The starting design was a 93-residue minibinder that laid its first helix across the target, an RNase H type-1 domain-containing protein from the Terrabacteria group.

Target sequence: MMGNPRLVCHVDGGARGNPGPAAIGVVFYDETAFAHSLPDGEPPTFLLSWGARIGRATNNVAEYHAVLAALDRAIEMGAKELIVRSDSELLVRQMNGQYRVKQAHLQALHQRVRNLAGRLGNVTFEHIPRSANREADRLVNAALDLVPPEAR

Starting design: MSEKEKRVERLINRLENKVEIALQAEGIDPTEEEEEEFEKLVESLNGLSPEEALKALEKAKEELKKRKPGKVIDAFIDTLQSTIEAIRSILSQ

In silico complex, binder last:
Amino acid sequence: MMGNPRLVCHVDGGARGNPGPAAIGVVFYDETAFAHSLPDGEPPTFLLSWGARIGRATNNVAEYHAVLAALDRAIEMGAKELIVRSDSELLVRQMNGQYRVKQAHLQALHQRVRNLAGRLGNVTFEHIPRSANREADRLVNAALDLVPPEAR
Amino acid sequence: MSEKEKRVERLINRLENKVEIALQAEGIDPTEEEEEEFEKLVESLNGLSPEEALKALEKAKEELKKRKPGKVIDAFIDTLQSTIEAIRSILSQ
């Protein structure tokens, strides 16, 4: 009778410099928040969101870490289906098998994402435009704005 | 850091991704030398102001135009040009 939740998450990762101080942003929504049957124009609500600094990284490493964080959290929440949305076209195409992952350090992160997705069982990766990823982007920038510039 | 500076930095941080998307969409594999050349270009943009980055991108584009045409070189030029246009648009706002 009771099923596990289907979840949607938006992820973003970014760095100041490339590489440089880096952060992730993750926003989880209940899938029903996107259903047209929701009464009376109630705004979609997110279940939780957070930003976190991850140290120094390239932009692509940060993007992959955001996906890892989202998958870890979805597994903890008992999700049986997860849609992961990212504004990184390269990441999404790499996760969907359309493009190769050429750099060794990204290959390791890619494999970790595939392993976590396999444990969850039903994960879909979708590309969204940046304008649809504003909250995750805001969380990244908020985390980074609190960090002083590093000496060079 | 201003909002314009953040927007330009994001474009620069994704420059390698733009070229990789263009090349993989066409099934083109650059040589190791070509990859290293573009990586060095992108590294040279780290820490530059938007105006400095724009100058560096314009210079790199003009240097690449002197090269013998080819799919990889054309992809590099196209990617630099679209990024230059995006930065100019941000700076004019």

Early in helix 1, binder Arg10 and Arg14 formed salt bridges with an acidic cluster comprising the target's Asp12, Glu63, Asp87 and Asp137, while binder Lys6 paired with target Asp145. Binder Glu9, Asn13 and Asn46 hydrogen-bonded to the target's backbone between Ala15 and Asn18, where a strand ran into a loop. Further along, binder Asn17, Glu20 and Ile21 gathered around target Leu90, with Asn17 also bonding to target Asn60. Finally, binder Gln24, Asp29 and Glu35 met a target loop bearing Tyr99, Arg100 and Lys102.

All structures and binding changes described here came from computational prediction, and none was measured.

## Trial 1: Charged positions

R10D, R14N, E20P and E35K were together predicted to impair binding severely. The variant could not be placed reliably, so its contacts were unknown. It lacked both arginines that had engaged the target's acidic cluster, and reversed the charge facing target Lys102. Repulsion was a plausible cause, although a proline within helix 1 could also have distorted the binder.

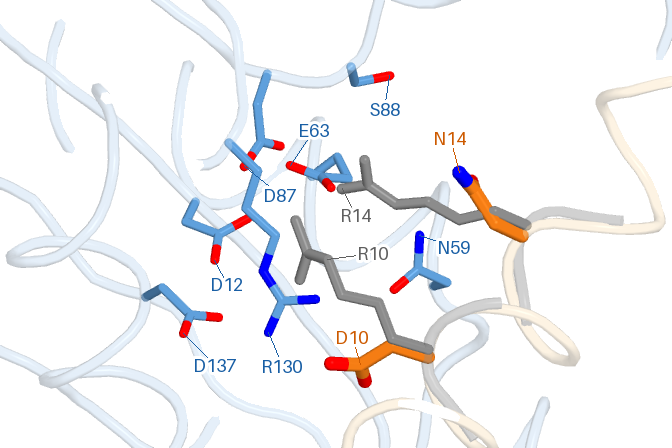
R14N and R10D overlaid on the starting pose near target Asp12, Glu63, Asp87 and Asp137, with old side chains gray, new ones orange and target residues blue. In every panel, a dashed line is a polar contact in that particular model; the description keeps to bonds found in a majority of the models.

## Trial 2: The end of helix 1

With Q24E and A25L, predicted affinity fell far below that of the starting design, and no dependable pose emerged. Binder Gln24 had rested on target Tyr99 and hydrogen-bonded to the backbone of target Arg100. Glutamate kept its shape but lacked the amide's hydrogen-bond donor, while leucine may have crowded Tyr99, which binder Ala25 had only grazed.

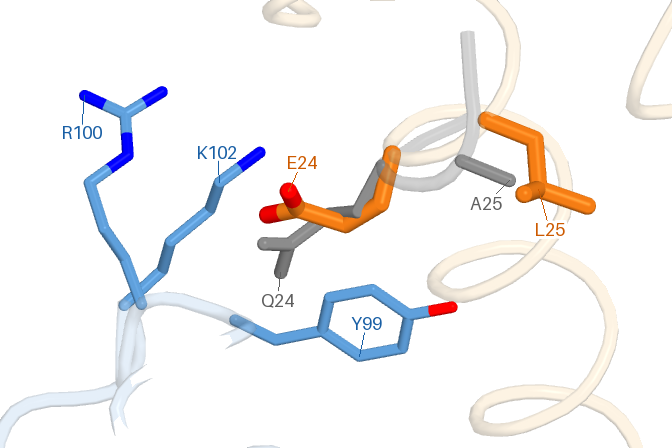
Q24E and A25L beside target Tyr99, Arg100 and Lys102.

## Trial 3: Polar residues along helix 1

The substitutions E9D, N13Q, N17W and Q24L lowered predicted affinity sharply and left the binder's placement uncertain. Each replaced residue had made a hydrogen bond to the target, mostly to its backbone. Such bonds depend on precise reach, so altered lengths at binder positions 9 and 13 could have mattered as much as the hydrophobic replacements at 17 and 24.

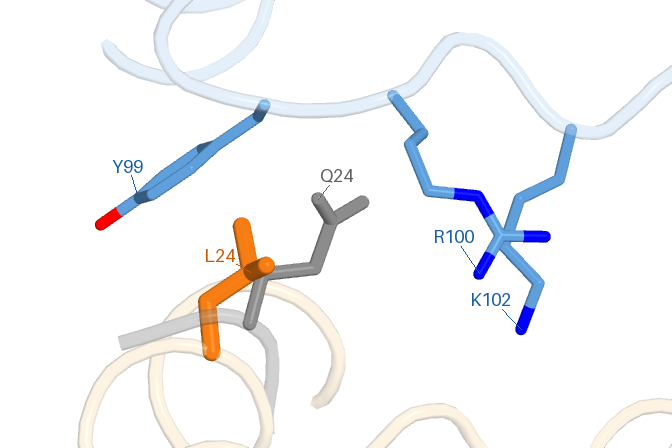
Q24L overlaid on the starting pose near target Tyr99, Arg100 and Lys102.

## Trial 4: Rings in mid-helix

Predicted affinity was much lower with N17H and E20W. Binder Asn17 and Glu20 had both lain against target Leu90, and rigid rings may not have fitted there while preserving the bond to target Asn60. No trustworthy complex was available to confirm this.

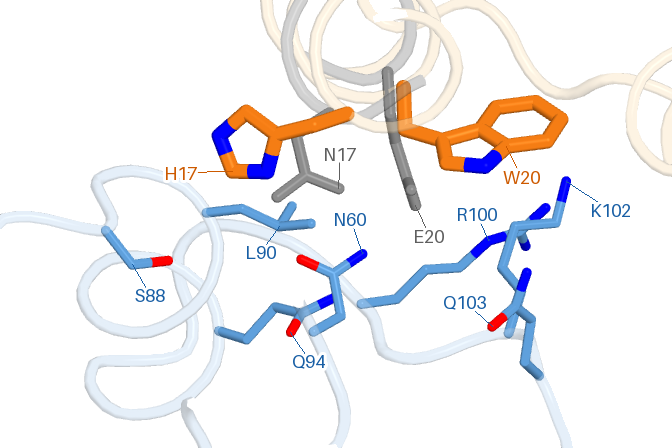
N17H and E20W near target Asn60, Leu90 and Lys102.

## Trial 5: Helices 1 and 2

Combining E9M, N17Y, A25N and E39P was predicted to impair binding greatly, and the pose was unresolved. Methionine could not reproduce the side-chain bond from binder Glu9 to target Gly17, tyrosine added bulk near target Asn60, and proline may have disturbed helix 2. The starting design remained the running best.

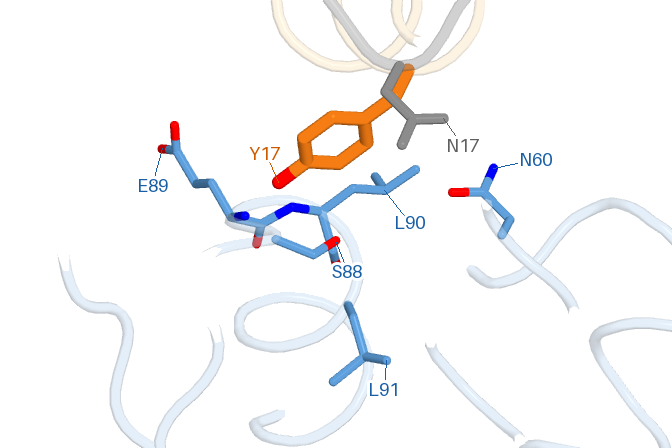
N17Y overlaid on the starting pose near target Asn60, Ser88 and Leu90.

## Trial 6: Smaller side chains

With E9A, N13G, I21V and E35D, predicted affinity rose greatly, and all four were carried forward in the new running best. Binder Ala9 still lay against target Arg16 and now bonded to target Gly17 backbone to backbone. Binder Gly13 gave up the asparagine's hydrogen bonds and only brushed the target. Binder Val21 retained target Glu89 and Leu90 but lost Tyr99, and binder Asp35 kept the salt bridge to target Lys102.

The binder's arginines also rearranged. Arg10 lost its bridge to target Asp87 but gained contact with Arg16 and a hydrogen bond to Asn141, while binder Arg14 lost its bridge to target Asp12 and approached Arg130. Smaller residues at 9 and 13 may have let the helix settle more comfortably against the target's backbone, although no substitution was tested alone.

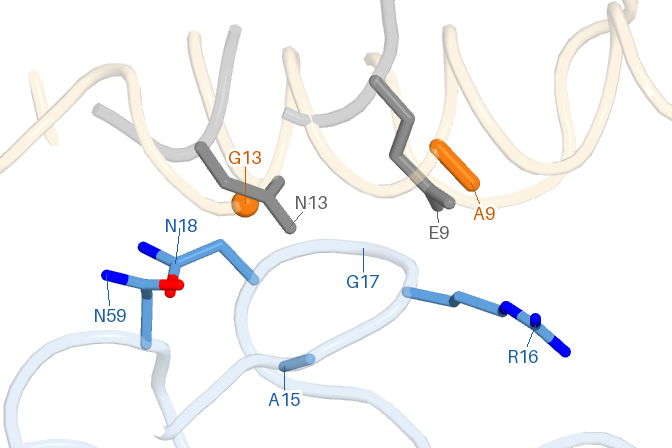
N13G and E9A against target Ala15, Arg16, Gly17, Asn18 and Asn59.

## Trial 7: Hydrophobic replacements

N17M, Q24F, D29W and P30W sent predicted affinity far below the new running best, with no reliable placement. Binder Asn17 had bonded to target Asn60 and Ser88, binder Gln24 to the target's Arg100 backbone, and binder Asp29 had paired with target Arg100 and Lys102. Hydrophobic bulk was probably a poor substitute at these polar sites.

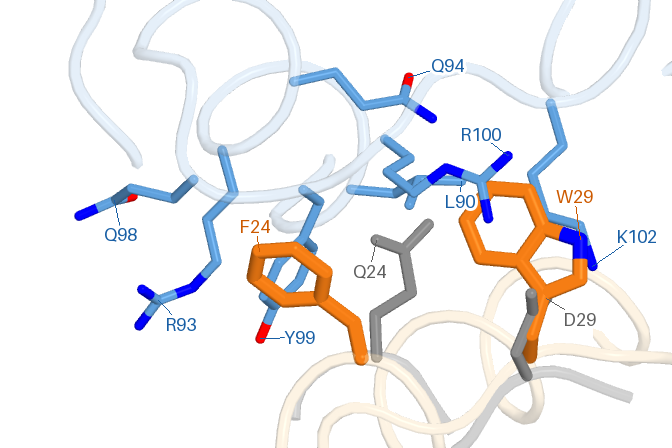
Q24F and D29W overlaid on the earlier pose near target Tyr99, Arg100 and Lys102.

## Trial 8: One carbon shorter

The conservative pair I12V and E20D was predicted to impair binding strongly. Binder Val12 still skimmed target Gly17 and Asn18, and binder Asp20 still met target Leu90. The only evident loss was the packing of binder Gln24 against target Arg100, so the contacts did not explain the size of the drop.

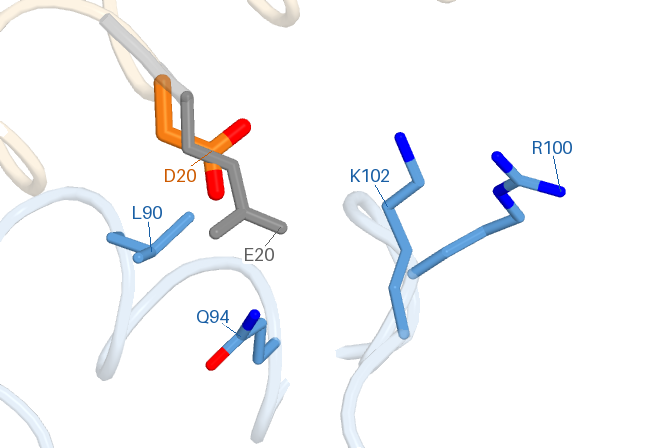
E20D near target Leu90, Gln94, Arg100 and Lys102.

## Trial 9: Histidines and shorter residues

Predicted affinity fell steeply with I12V, E20H, E43D and N46H, and the binding geometry became uncertain. Binder Asn46 had hydrogen-bonded to the backbone of target Asn18 and Pro19, an arrangement that a histidine ring might not match. The loss of binder Glu20 beside target Leu90 was another candidate cause.

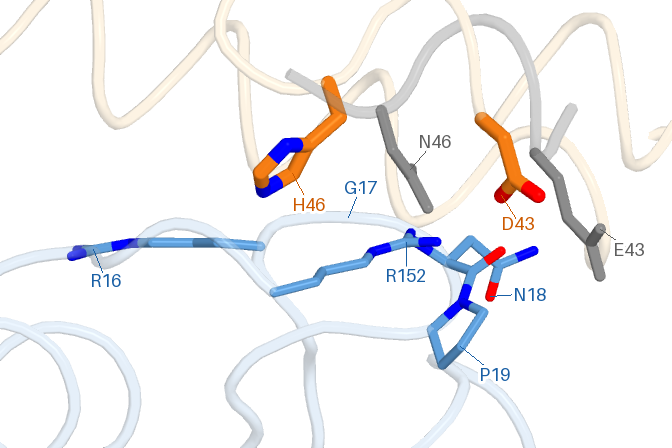
N46H and E43D beside target Gly17, Asn18 and Pro19.

## Trial 10: The arginine pair

R10V and R14Y gave a much lower predicted affinity. Binder Val10 made no lasting contact, forfeiting the salt bridges to target Asp12 and Asp137 and the bond to Asn141. Binder Tyr14 gained hydrogen bonds to target Glu63 and Asp87, but binder Ala9 lost its backbone bond to target Gly17. A neutral hydroxyl apparently could not make up for the positive charge withdrawn from the acidic cluster.

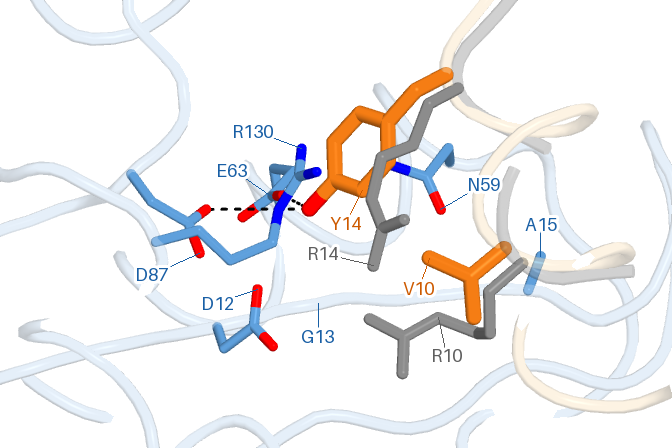
R10V and R14Y near target Asp12, Glu63, Asp87 and Arg130.

## Trial 11: Helix 2 and the following loop

Together, V42P and N46I were predicted to impair binding markedly. Binder Pro42 kept contact with target Asn18, whereas binder Ile46 leaned on target Pro19 without the asparagine's bonds to the backbone. Losing those bonds, or straining helix 2 with proline, may have outweighed new hydrogen bonds from binder Glu16 and Glu39 to target Gln103.

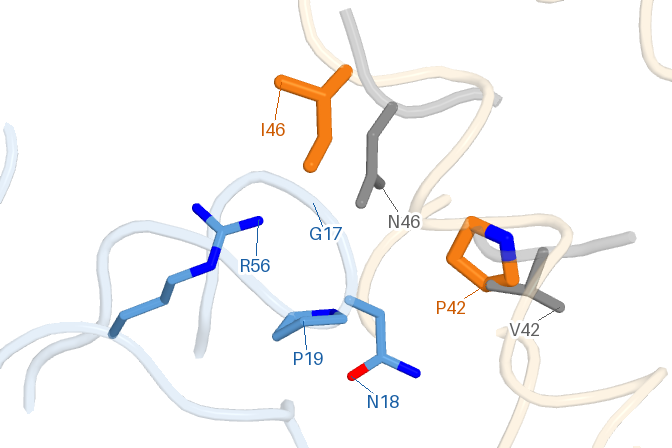
N46I and V42P beside target Gly17, Asn18 and Pro19.

## Trial 12: Paired tyrosines

With N17Y and E20Y, predicted affinity fell sharply, and no credible pose was obtained. As in trial 4, rings had replaced both polar binder residues beside target Leu90. The repetition suggested limited room for aromatic groups, without showing which position was more sensitive.

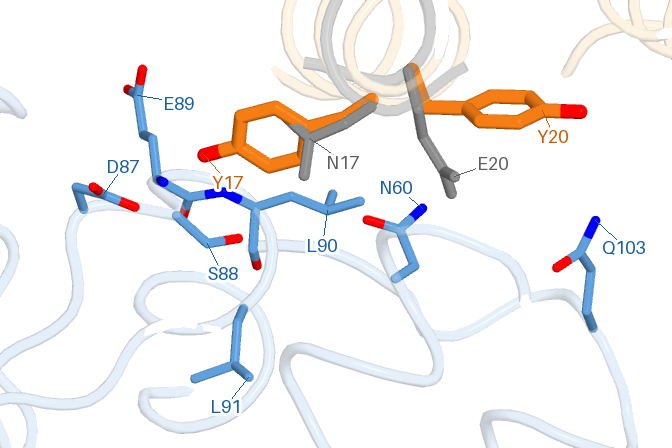
N17Y and E20Y overlaid on the earlier pose near target Asn60, Ser88 and Leu90.

## Trial 13: Fewer acidic side chains

E16A, D29N, D35V and N46Q left predicted affinity far lower and the complex poorly defined. Binder Asp29 and Asp35 had supplied negative charge to the target's Arg100 and Lys102 loop, and neutralizing them probably removed that attraction. The other substitutions could have disrupted hydrogen bonds to target Asn18 and Pro19.

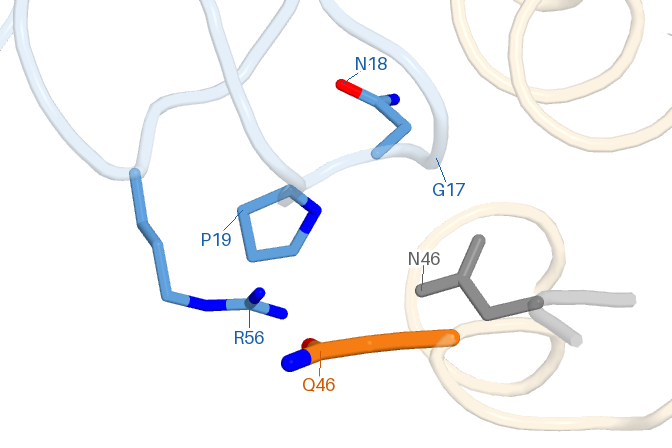
N46Q near target Gly17, Asn18, Pro19 and Arg56.

## Trial 14: The amino terminus and helix 1

The set M1Y, A9G, E20Q and Q24R was predicted to impair binding greatly. Binder Tyr1 was peripheral, and binder Gln20 still met target Leu90. Binder Gly9 kept the backbone bond but no longer packed against target Arg16. Binder Arg24 preserved the bond to target Arg100 while bringing positive charge close to Lys102. That repulsion and the missing alanine methyl may have outweighed new hydrogen bonds to target Lys102 and Gln103.

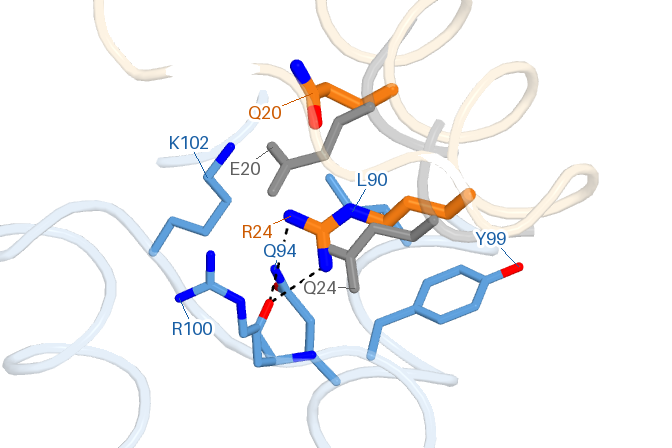
Q24R and E20Q near target Leu90, Tyr99, Arg100 and Lys102.

## Trial 15: Bulk and charge

Predicted affinity fell heavily with G13L, N17D, Q24R and D29F, and the binder had no well-supported position. Leucine added bulk where binder Gly13 had lain near the target's backbone, while the changes at 24 and 29 made the surface facing the target's basic loop more positive. Either could have been responsible, and the effect of N17D could not be separated.

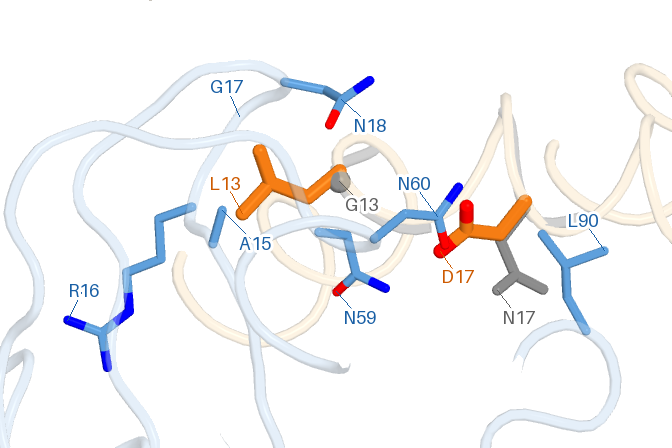
N17D and G13L overlaid on the earlier pose near target Ala15, Gly17, Asn59 and Asn60.

## Trial 16: The early turns of helix 1

For K6L, A9D, R14K and E16L, predicted affinity was far lower. Binder Lys14 formed salt bridges with target Glu63 and Asp87, and binder Asp9 bonded to the backbone of target Gly17. However, the leucines gave up the salt bridge to target Asp145 and the hydrogen bond to Asn18, and binder Arg10 lost its packing against target Arg16. The losses seemingly outweighed the gains.

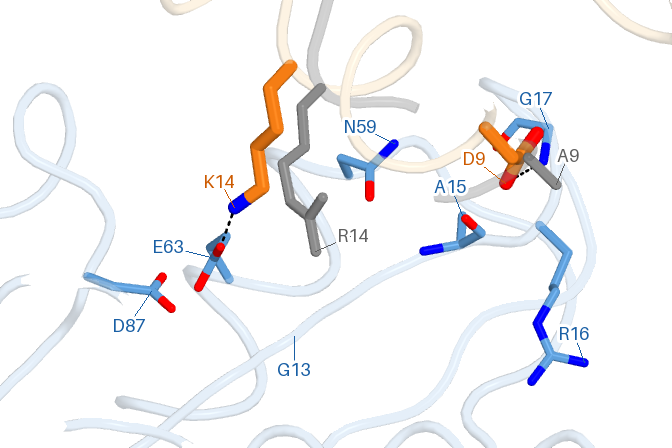
R14K and A9D near target Arg16, Gly17, Glu63 and Asp87.

## Trial 17: The mid-helix glutamates

E16D and E20K were predicted to impair binding severely. Binder Asp16 lost the hydrogen bond to target Asn18, perhaps through shorter reach, and binder Lys20 only grazed target Leu90. Binder Gln24 also lost its hold on target Arg100, consistent with added positive charge unsettling the approach to the basic loop.

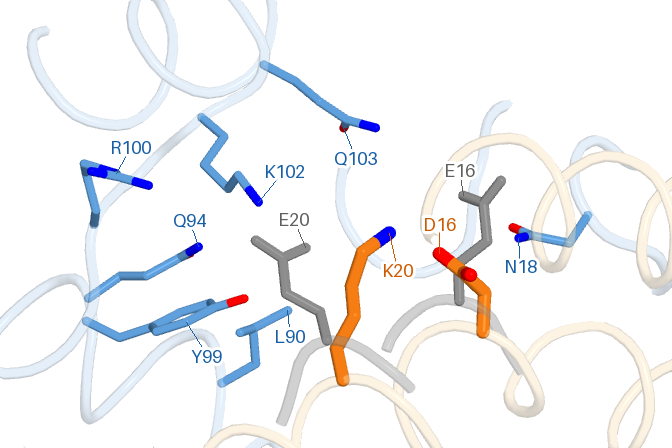
E20K and E16D near target Asn18, Leu90, Arg100 and Lys102.

## Trial 18: Adjacent acidic residues

With N17D and K18E, predicted affinity rose, and both were kept. Binder Asp17 stayed against target Leu90 and exchanged the earlier bonds to target Asn60 and Ser88 for bonds to Asn59 and the Asn60 backbone. Binder Glu20 gained a salt bridge to target Lys102, and binder Val21 reached target Tyr99. A carboxylate accepts hydrogen bonds well, making Asp17 the likelier contributor, and its benefit may have been masked in trial 15. Binder Glu18 made no persistent contact but could have acted indirectly.

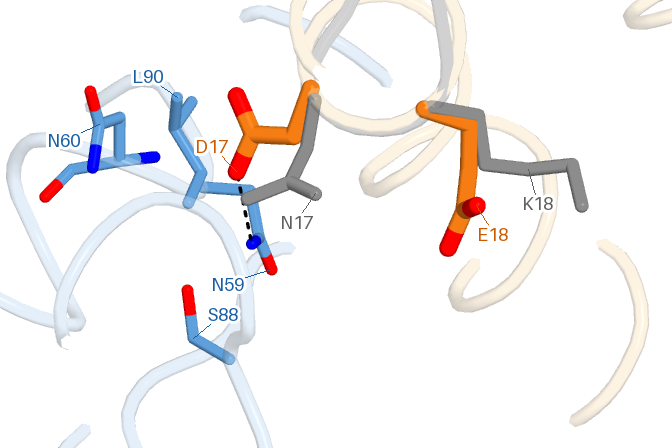
N17D and K18E near target Asn59, Asn60, Ser88 and Leu90.

## The final design and the target's preferences

The best design overall came from trial 18 and carried E9A, N13G, N17D, K18E, I21V and E35D. Its interface was confidently modelled, and its predicted affinity was far higher than at the start.

Final design: MSEKEKRVARLIGRLEDEVEVALQAEGIDPTEEEDEEFEKLVESLNGLSPEEALKALEKAKEELKKRKPGKVIDAFIDTLQSTIEAIRSILSQ

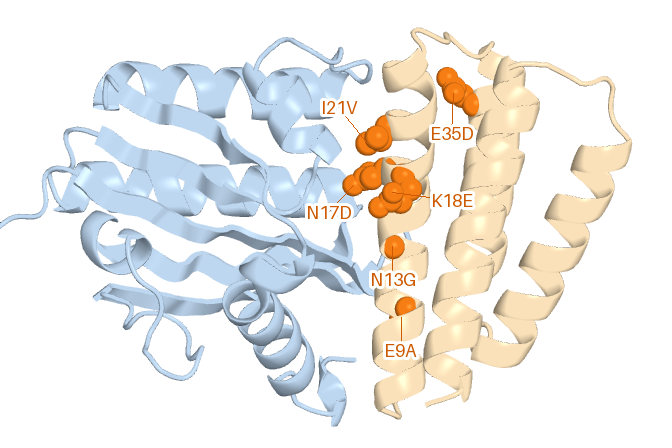
The final complex, with the target pale blue, the binder pale orange and side chains differing from the start as orange spheres.

Because every trial combined substitutions, preferences at single positions remained inferences. The predictions favored a helix offering positive charge to the target's acidic region, through binder Arg10 against target Asp12 and Asp137 and binder Lys6 against target Asp145. Binder Arg14 was retained, although its role beside target Arg130 was unclear. Along the target's Ala15 to Pro19 segment, they favored the binder's small Ala9 and Gly13, supported by packing from Val42 and hydrogen bonds from Glu16 and Asn46. Around target Asn59, Asn60 and Leu90, they favored the binder's compact Asp17 and Val21. At the target's Tyr99 to Lys102 loop, they favored the amide of binder Gln24 flanked by acidic Glu20 and Asp29.

The predictions argued against bulky residues at binder positions 13 and 17, aromatic rings at 20, prolines within the helices, removing the arginine pair, and making the surface opposite target Arg100 and Lys102 less acidic.